# Mutating a minibinder against a DUF3775 protein

The binder covers a mostly helical surface of its target, a DUF3775 domain-containing protein from Gammaproteobacteria, where aromatic side chains lie beside small and charged ones. Every structure and every effect on binding here is computed, not measured.

Target sequence: MNIDVDSFSQSVASLDADLLELNNEEKLESAVYVAAFNLHRNGGVDLDDLVSLLRRAELGCDNNEFALLLAKTTNVDWLYDEGTEKMLKFVIEKLLEGIEYYSHNDQ

Starting binder, 66 residues: SSKAEELIRMLENGEGSEEEAIEILKEIKETEEVDSELKPRIMDAIPMAVNISNDVKVDLLAILNQ

Predicted structure:
């Protein structure tokens, strides 16, 4: 994994455990968009490497490196039950979407 | 919309309170449609605002996209 954990953690501070407990997809999506903006703007994370990681996670790679990265930064255990796995897939999908959105609107 | 432009200016300049930003955005959503030129500007301004907590940024984006 070539992603700087500290830089990632700072950029995705909007994603926290309380948000997941609300089980509110609209708020979670909004929090992912805040994170995507910060990932795009802050420059401490190579977005090409992050997108590659997210695409592998979307395909269900064995180690699920993104889930481990996210767990280290959010204090949420993304690996241990079916509910958190569903939320993880949602976060992956929306993070890819948000990164594309802010890259397209970088004017 | 002058209210949308006011909100964007507030967010970009770090002016006003979190409560004011929420109130203005709710008013915009209640009284007018945010057009395709203004919505991307608001989408960018919300996360950039230095005076707004992450929790409120999340709420503002949720309101905008309702």
């Amino acid at each position: 994994m070539n992603i700087d954990v500290d830089s990632f953690s700072q950029s995705v501070a909007s994603l926290d455990a309380d948000l997941l407990e609300l089980n509110n997809e609209e708020k979670l999506e909004s929090a992912v968009y805040v994170a995507a903006f910060n990932l795009h703007r802050n420059g401490g994370v190579d977005l090409d490497d992050l997108v590659s990681l997210l695409r592998r996670a979307e395909l269900g790679c064995d180690n699920n490196e993104f889930a481990l990265l996210l767990a280290k930064t959010t204090n949420v255990d993304w690996l241990y039950d079916e509910g958190t796995e569903k939320m993880l897939k949602f976060v992956i999908e929306k993070l890819l979407e948000g990164i594309e959105y802010y890259s397209h609107n970088d004017q | 919309s002058s209210k949308a432009e006011e909100l964007i200016r507030m967010l970009e300049n770090g002016e006003g309170s979190e409560e004011e930003a929420i109130e203005i955005l709710k008013e915009i959503k209640e009284t007018e449609e945010v057009d395709s030129e203004l919505k991307p500007r608001i989408m960018d301004a919300i996360p950039m605002a230095v005076n707004i907590s992450n929790d409120v940024k999340v709420d503002l984006l949720a309101i905008l996209n309702q």

Mutations are always in the binder. Each variant is made from, and compared with, the best design so far, called the template.

## Opposite the target's Phe37 and Ser30

Q: Pro47, in helix 3, rests against target Phe37. What would you expect from Pro47Met?

A: Stronger predicted binding, so the mutation is kept. Methionine reaches target Val34 as well as Phe37, and binder Asn54 and Val58 also meet Val34, although Asn54 leaves target Ser14 and binder Met43 loses a backbone hydrogen bond to target Tyr102. Better coverage of Val34 probably outweighs those losses.

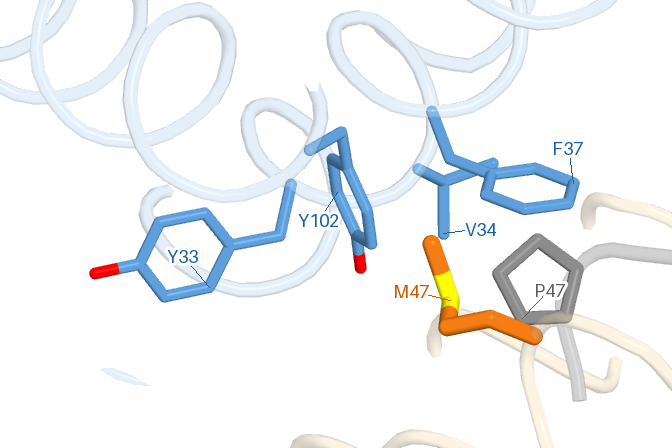
Pro47Met beside target Tyr33, Val34, Phe37 and Tyr102, with the old side chain gray, the new one orange and target residues blue. Here and below, any dashes link polar atoms that lie close in one sampled model; the discussion ignores those that don't recur across predictions.

Q: Met48 grazes target Phe37 and Arg41, while in helix 4 Leu61 lies against target Ser30 and Ala62 makes a backbone hydrogen bond to it. Would Met48Leu/Leu61Met/Ala62Leu outcompete the template?

A: Plausibly not; they are predicted to be evenly matched, and the template stays. Leu48 settles on Phe37 and Leu62 reaches target Glu26, but Met61 only skims Ser30. Gains and losses may cancel.

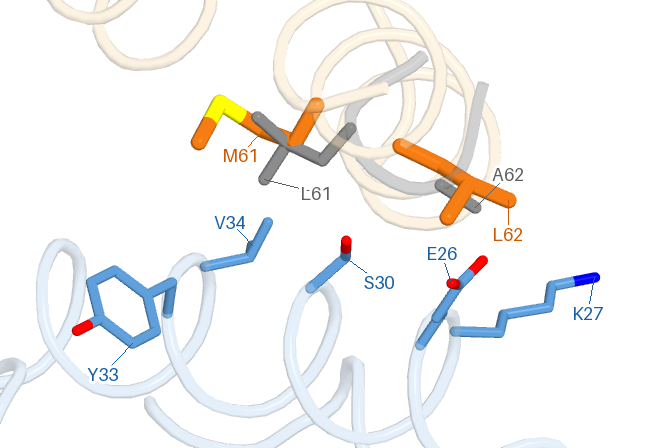
Ala62Leu and Leu61Met near target Glu26, Lys27, Ser30, Tyr33 and Val34.

Q: Ala62 still has its backbone bond to target Ser30. Tighter or looser binding after Ala62Val?

A: Tighter, by prediction, and Val62 is carried forward. It leans on target Lys27, whose long hydrocarbon stem probably suits a compact nonpolar neighbor.

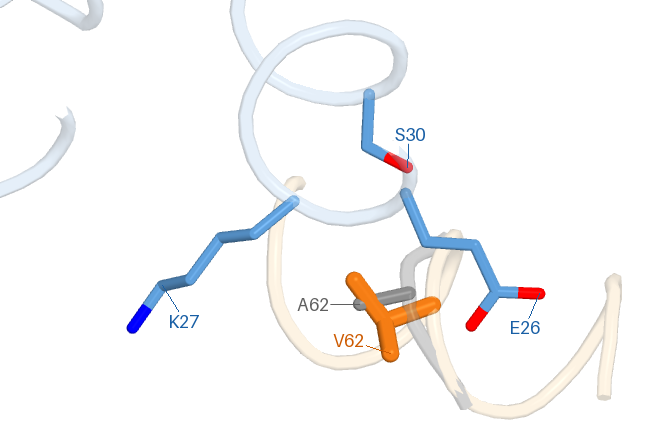
Ala62Val near target Glu26, Lys27 and Ser30.

## Helix 1 and the face of helix 4

Q: Lys3, in helix 1, makes no lasting contact with the target. What would you expect from Lys3Leu?

A: Roughly unchanged predicted binding, and the mutation is dropped. Leucine is just as remote, so it presumably has nothing to grip.

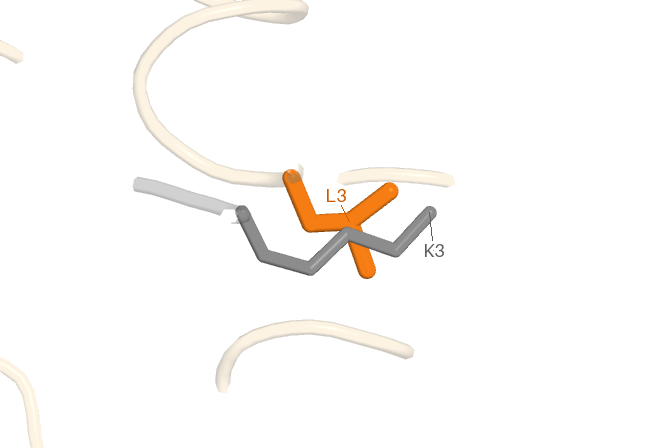
Lys3Leu, with no target residue near enough to draw.

Q: Val62 sits against target Lys27. Would Val62Ile outcompete the template?

A: No, it is predicted to lose, so valine stays. Isoleucine touches target Glu26 as well as Lys27, yet the wider contact does not help. Its extra carbon may fit awkwardly at this charged edge.

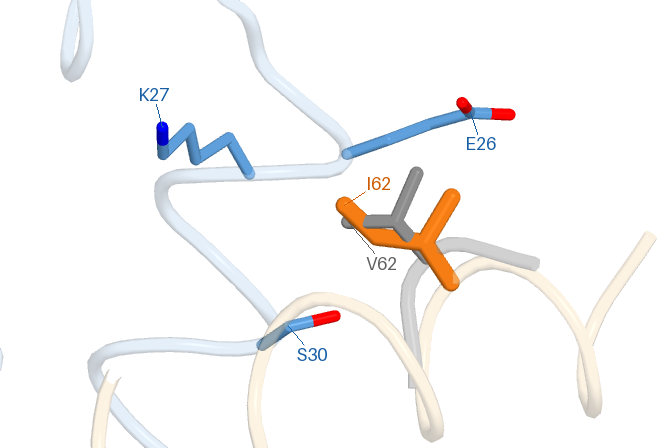
Val62Ile near target Glu26, Lys27 and Ser30.

Q: Lys57 brushes target Val34, Asp59 brushes target Lys27, and Leu61 rests on target Ser30. Tighter or looser after Lys57Arg/Asp59Met/Leu61Arg?

A: Far looser in the prediction, and the variant is discarded. It cannot be placed reliably on the target, so its contacts are unknown. Burying a charge in place of Leu61 could be costly, but no mutation can be singled out.

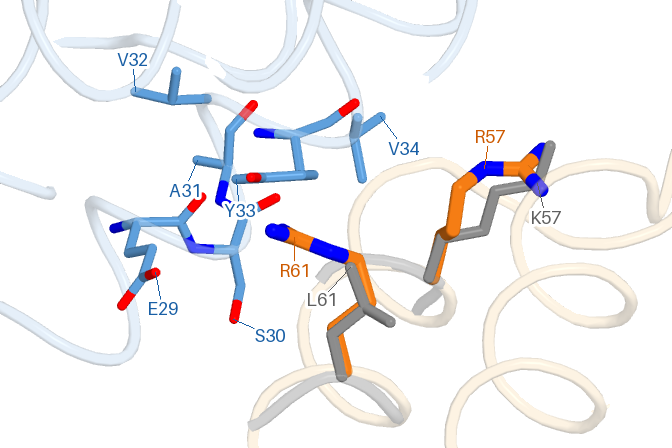
Leu61Arg and Lys57Arg, laid onto the template's pose, near target Ser30, Ala31, Tyr33 and Val34.

Q: Asp59 lies just within reach of target Lys27. What would you expect from Asp59Ile?

A: Weaker predicted binding, so Asp59 stays. Isoleucine finds no steady partner, and binder Val58 loses Lys27 too. The acid, which formed a salt bridge with that lysine in the starting design, may help position it in this template.

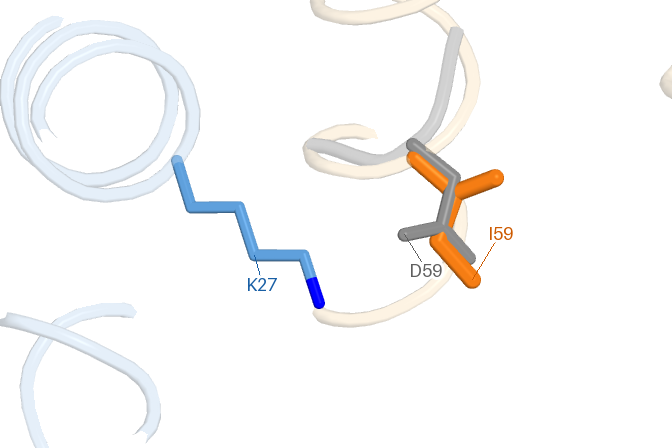
Asp59Ile beside target Lys27.

## The aromatic patch and the Glu26 edge

Q: Met43, in helix 3, lies against target Tyr101. Would Met43Leu outcompete the template?

A: Plausibly not; the predictions are about level, and the template stands. Leucine makes only glancing contact with Tyr101, which suggests that close packing there contributes little.

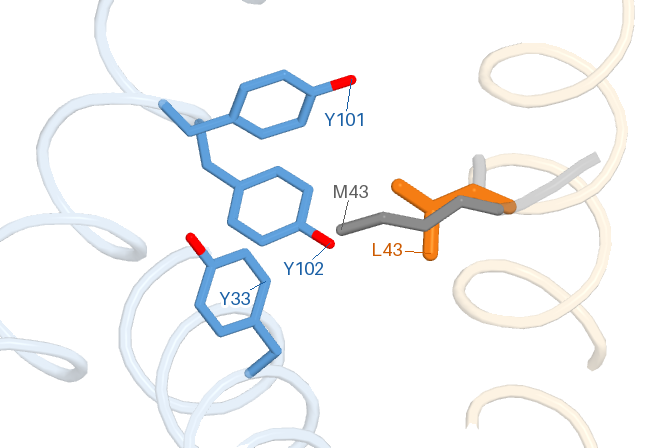
Met43Leu near target Tyr33, Tyr101 and Tyr102.

Q: Met47 now spans target Tyr33, Val34 and Phe37. Tighter or looser after Met47Phe?

A: Looser, as modelled, and the mutation is dropped. Phenylalanine keeps those partners and adds target Tyr102, so the contacts alone do not explain the loss. A large, rigid ring may crowd the patch.

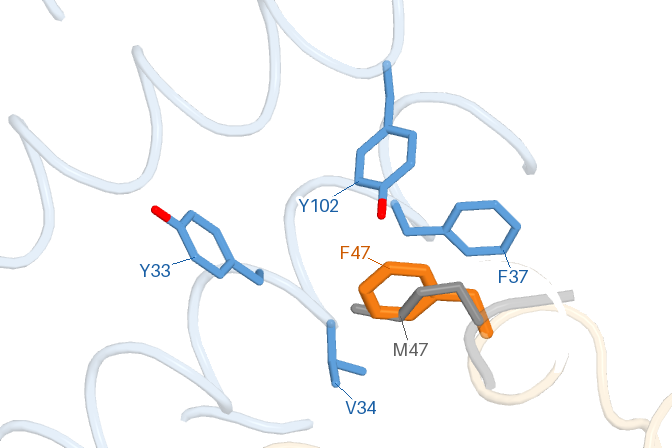
Met47Phe among target Tyr33, Val34, Phe37 and Tyr102.

Q: Asn65, at the end of helix 4, lightly touches target Glu26 and Ser30. What would you expect from Asn65Asp?

A: Weaker predicted binding, so Asn65 stays. Aspartate grazes only Glu26. It probably repels that acid, whereas asparagine is neutral and can donate a hydrogen bond.

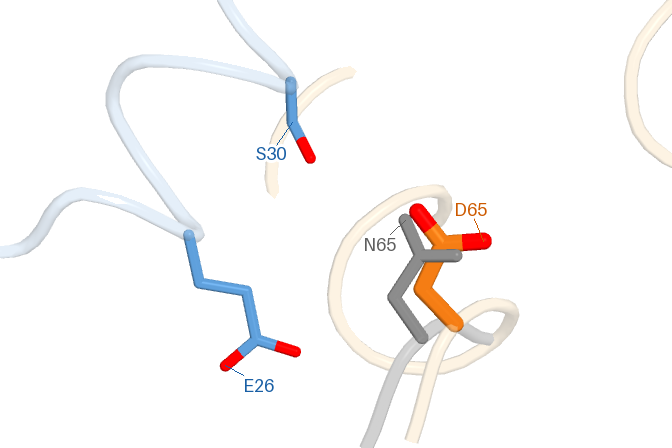
Asn65Asp near target Glu26 and Ser30.

Q: Binder Glu12 and Glu30, in helices 1 and 2, lie away from the interface, while Met48 rests on target Phe37. Would Glu12Gln/Glu30Ala/Met48Arg outcompete the template?

A: Yes, it is predicted to, and all three mutations are kept. Gln12 and Ala30 remain out of contact. Arg48 lies on Phe37, despite the like charge of target Arg41 nearby. Arginine can stack on an aromatic ring, and the binder also becomes less negative against an acidic target. Either effect could contribute.

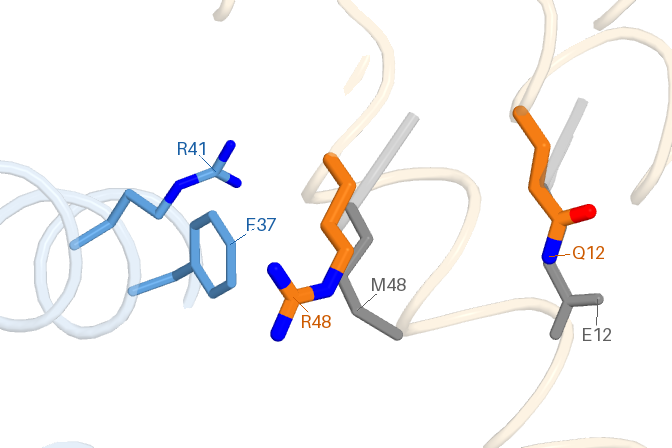
Met48Arg and Glu12Gln, with target Phe37 and Arg41 drawn.

Q: In this template Met43 touches target Tyr33, and Met47 covers target Tyr33, Val34 and Phe37. Tighter or looser after Met43Lys/Met47Pro?

A: Tighter, by prediction, and the pair is carried forward. Lys43 keeps Tyr33, while Pro47 holds Tyr33 and Phe37. Contacts shift along helix 4: Lys57 gains target Val34, Leu61 gains Tyr33 and Asn65 gains Glu26, while Val58 leaves Val34 and Asp59 loses its salt bridge to Lys27.

Proline is the residue that methionine beat earlier. The preference at 47 may depend on its neighbors, or Lys43 may supply the gain; the pair does not separate these explanations.

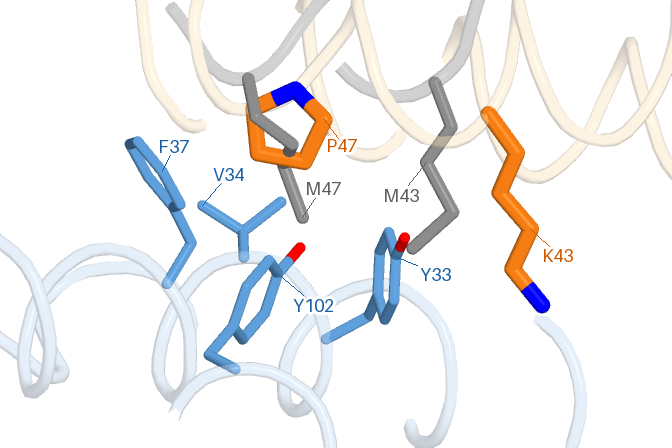
Met47Pro and Met43Lys near target Tyr33, Val34, Phe37 and Tyr102.

## Around the target's Asn38, Asp106 and Tyr33

Q: Asn54, in helix 4, touches target Ser14 and Val34 and hydrogen-bonds to target Asn38. What would you expect from Asn54Asp?

A: Much the same predicted binding, so Asn54 stays. Aspartate lets go of Ser14 but keeps Val34 and the bond to Asn38. Either side chain can accept a hydrogen bond, which may be what matters here.

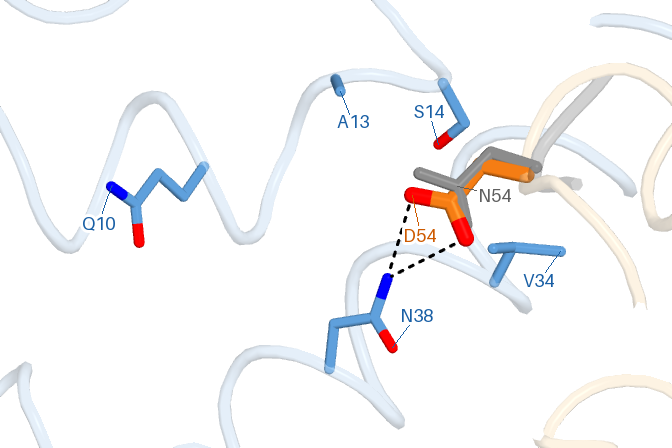
Asn54Asp near target Ala13, Ser14, Val34 and Asn38.

Q: Pro40 has no steady target partner, Lys43 lies on target Tyr33, and Arg48 rests on target Phe37 while now forming a salt bridge with target Asp106. Would Pro40Glu/Lys43Glu/Arg48Ala outcompete the template?

A: No, it is predicted to lose by a wide margin and is discarded. No dependable binding arrangement emerges. Removing positive charges and adding negative ones probably suits this acidic target poorly, though the blame cannot be apportioned.

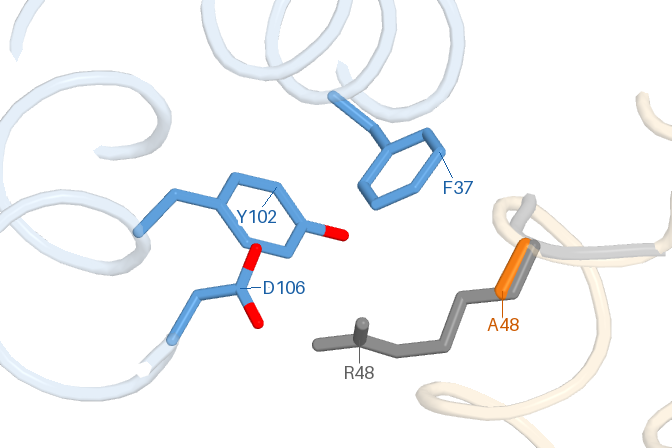
Arg48Ala, laid onto the template's pose, near target Phe37, Tyr102 and Asp106.

Q: Arg48 engages target Phe37 and Asp106, whereas Ile63, in helix 4, has no regular target contact. Tighter or looser after Arg48Ala/Ile63Val?

A: Far looser in the prediction, so neither is kept. Ala48 still touches Phe37 but cannot form the salt bridge, and Val63 stays out of contact. Binder Asn54 loses its bond to target Asn38, and Asn65 loses target Glu26, suggesting a disturbance that extends along the interface.

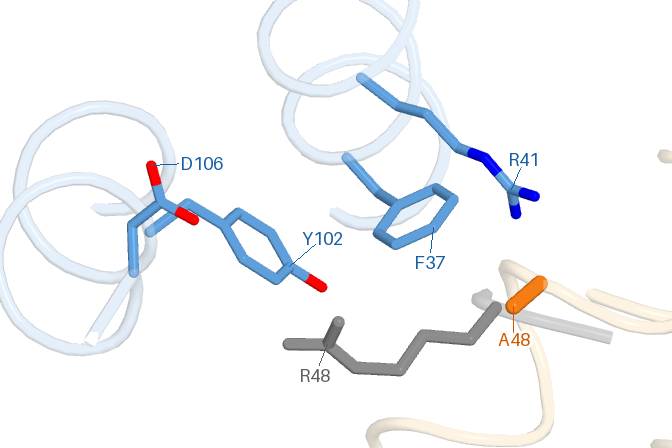
Arg48Ala from the Arg48Ala/Ile63Val variant, near target Phe37, Arg41, Tyr102 and Asp106.

Q: With Arg48 again on target Phe37 and Asp106, what would you expect from Arg48Ala alone?

A: Weaker predicted binding, and Arg48 stays. Contact with Phe37 survives, but the salt bridge goes, as does the contact of Asn65 with target Glu26. This isolates a contribution from arginine, probably through its charge and reach. The larger loss in the previous variant suggests that Ile63Val added harm, perhaps by loosening the binder's own packing.

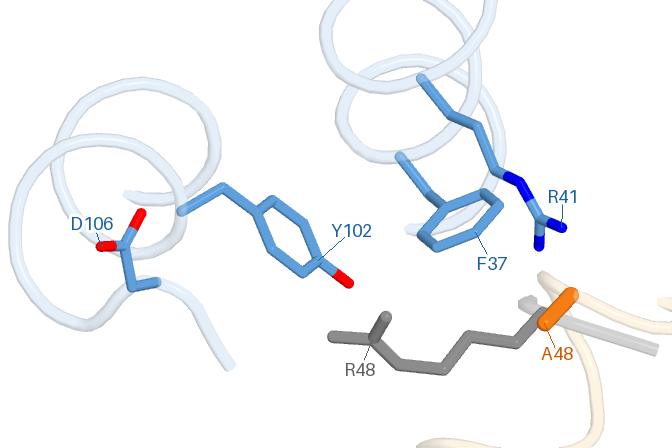
Arg48Ala alone, near target Phe37, Arg41, Tyr102 and Asp106.

Q: Leu61, within helix 4, lies against target Ser30 and Tyr33. Would Leu61Pro outcompete the template?

A: No, it is predicted to fall far behind and is dropped. Pro61 retains only Ser30. Binder Lys43 and Pro47 also leave Tyr33, and Asn54 loses its bond to target Asn38. New contacts, of binder Asp44 with target Tyr101 and of Pro47 with target Val34 and Tyr102, do not compensate. Proline lacks the backbone hydrogen that a helix needs, so it probably distorts helix 4 and shifts the binder.

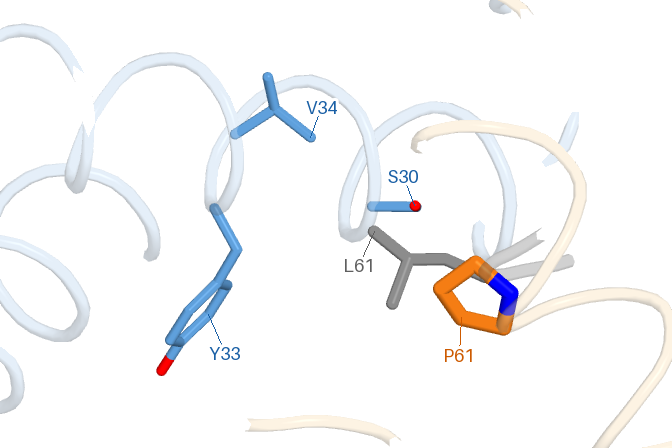
Leu61Pro near target Ser30, Tyr33 and Val34.

## The whole interface

The best design carries Glu12Gln/Glu30Ala/Met43Lys/Met48Arg/Ala62Val, with position 47 back at proline. It is predicted to bind far better than the starting binder, and its interface is modelled with confidence.

Final binder: SSKAEELIRMLQNGEGSEEEAIEILKEIKATEEVDSELKPRIKDAIPRAVNISNDVKVDLLVILNQ

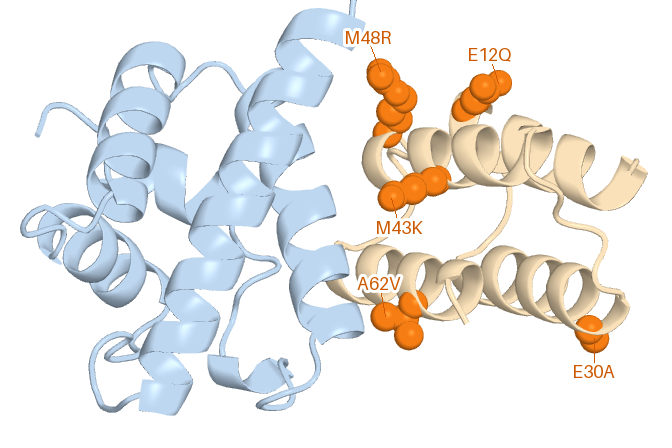
The final complex, with the target pale blue, the binder pale orange and side chains that differ from the start as orange spheres.

On helix 3, the predictions favor covering the target's Tyr33 and Phe37. Lysine at 43 with proline at 47 does best among the combinations tried, and methionine at 47 helps in the starting context. Position 48 favors arginine, which can lie on Phe37 and reach target Asp106.

On helix 4, they favor a hydrogen-bonding partner for target Asn38 at 54, either asparagine or aspartate. Nonpolar side chains cover the middle: Val58 over target Lys27, Ser30 and Ala31, Leu61 over Ser30 and Tyr33, and a compact Val62 against Glu26 and Lys27. Lys57 lies on target Val34, and neutral Asn65 hydrogen-bonds to Glu26.

The predictions argue against phenylalanine at 47, alanine at 48, isoleucine at 59 or 62, proline at 61 and an acid at 65. They also suggest caution in making helix 3 more negative, or in adding bulk merely to touch more of the target.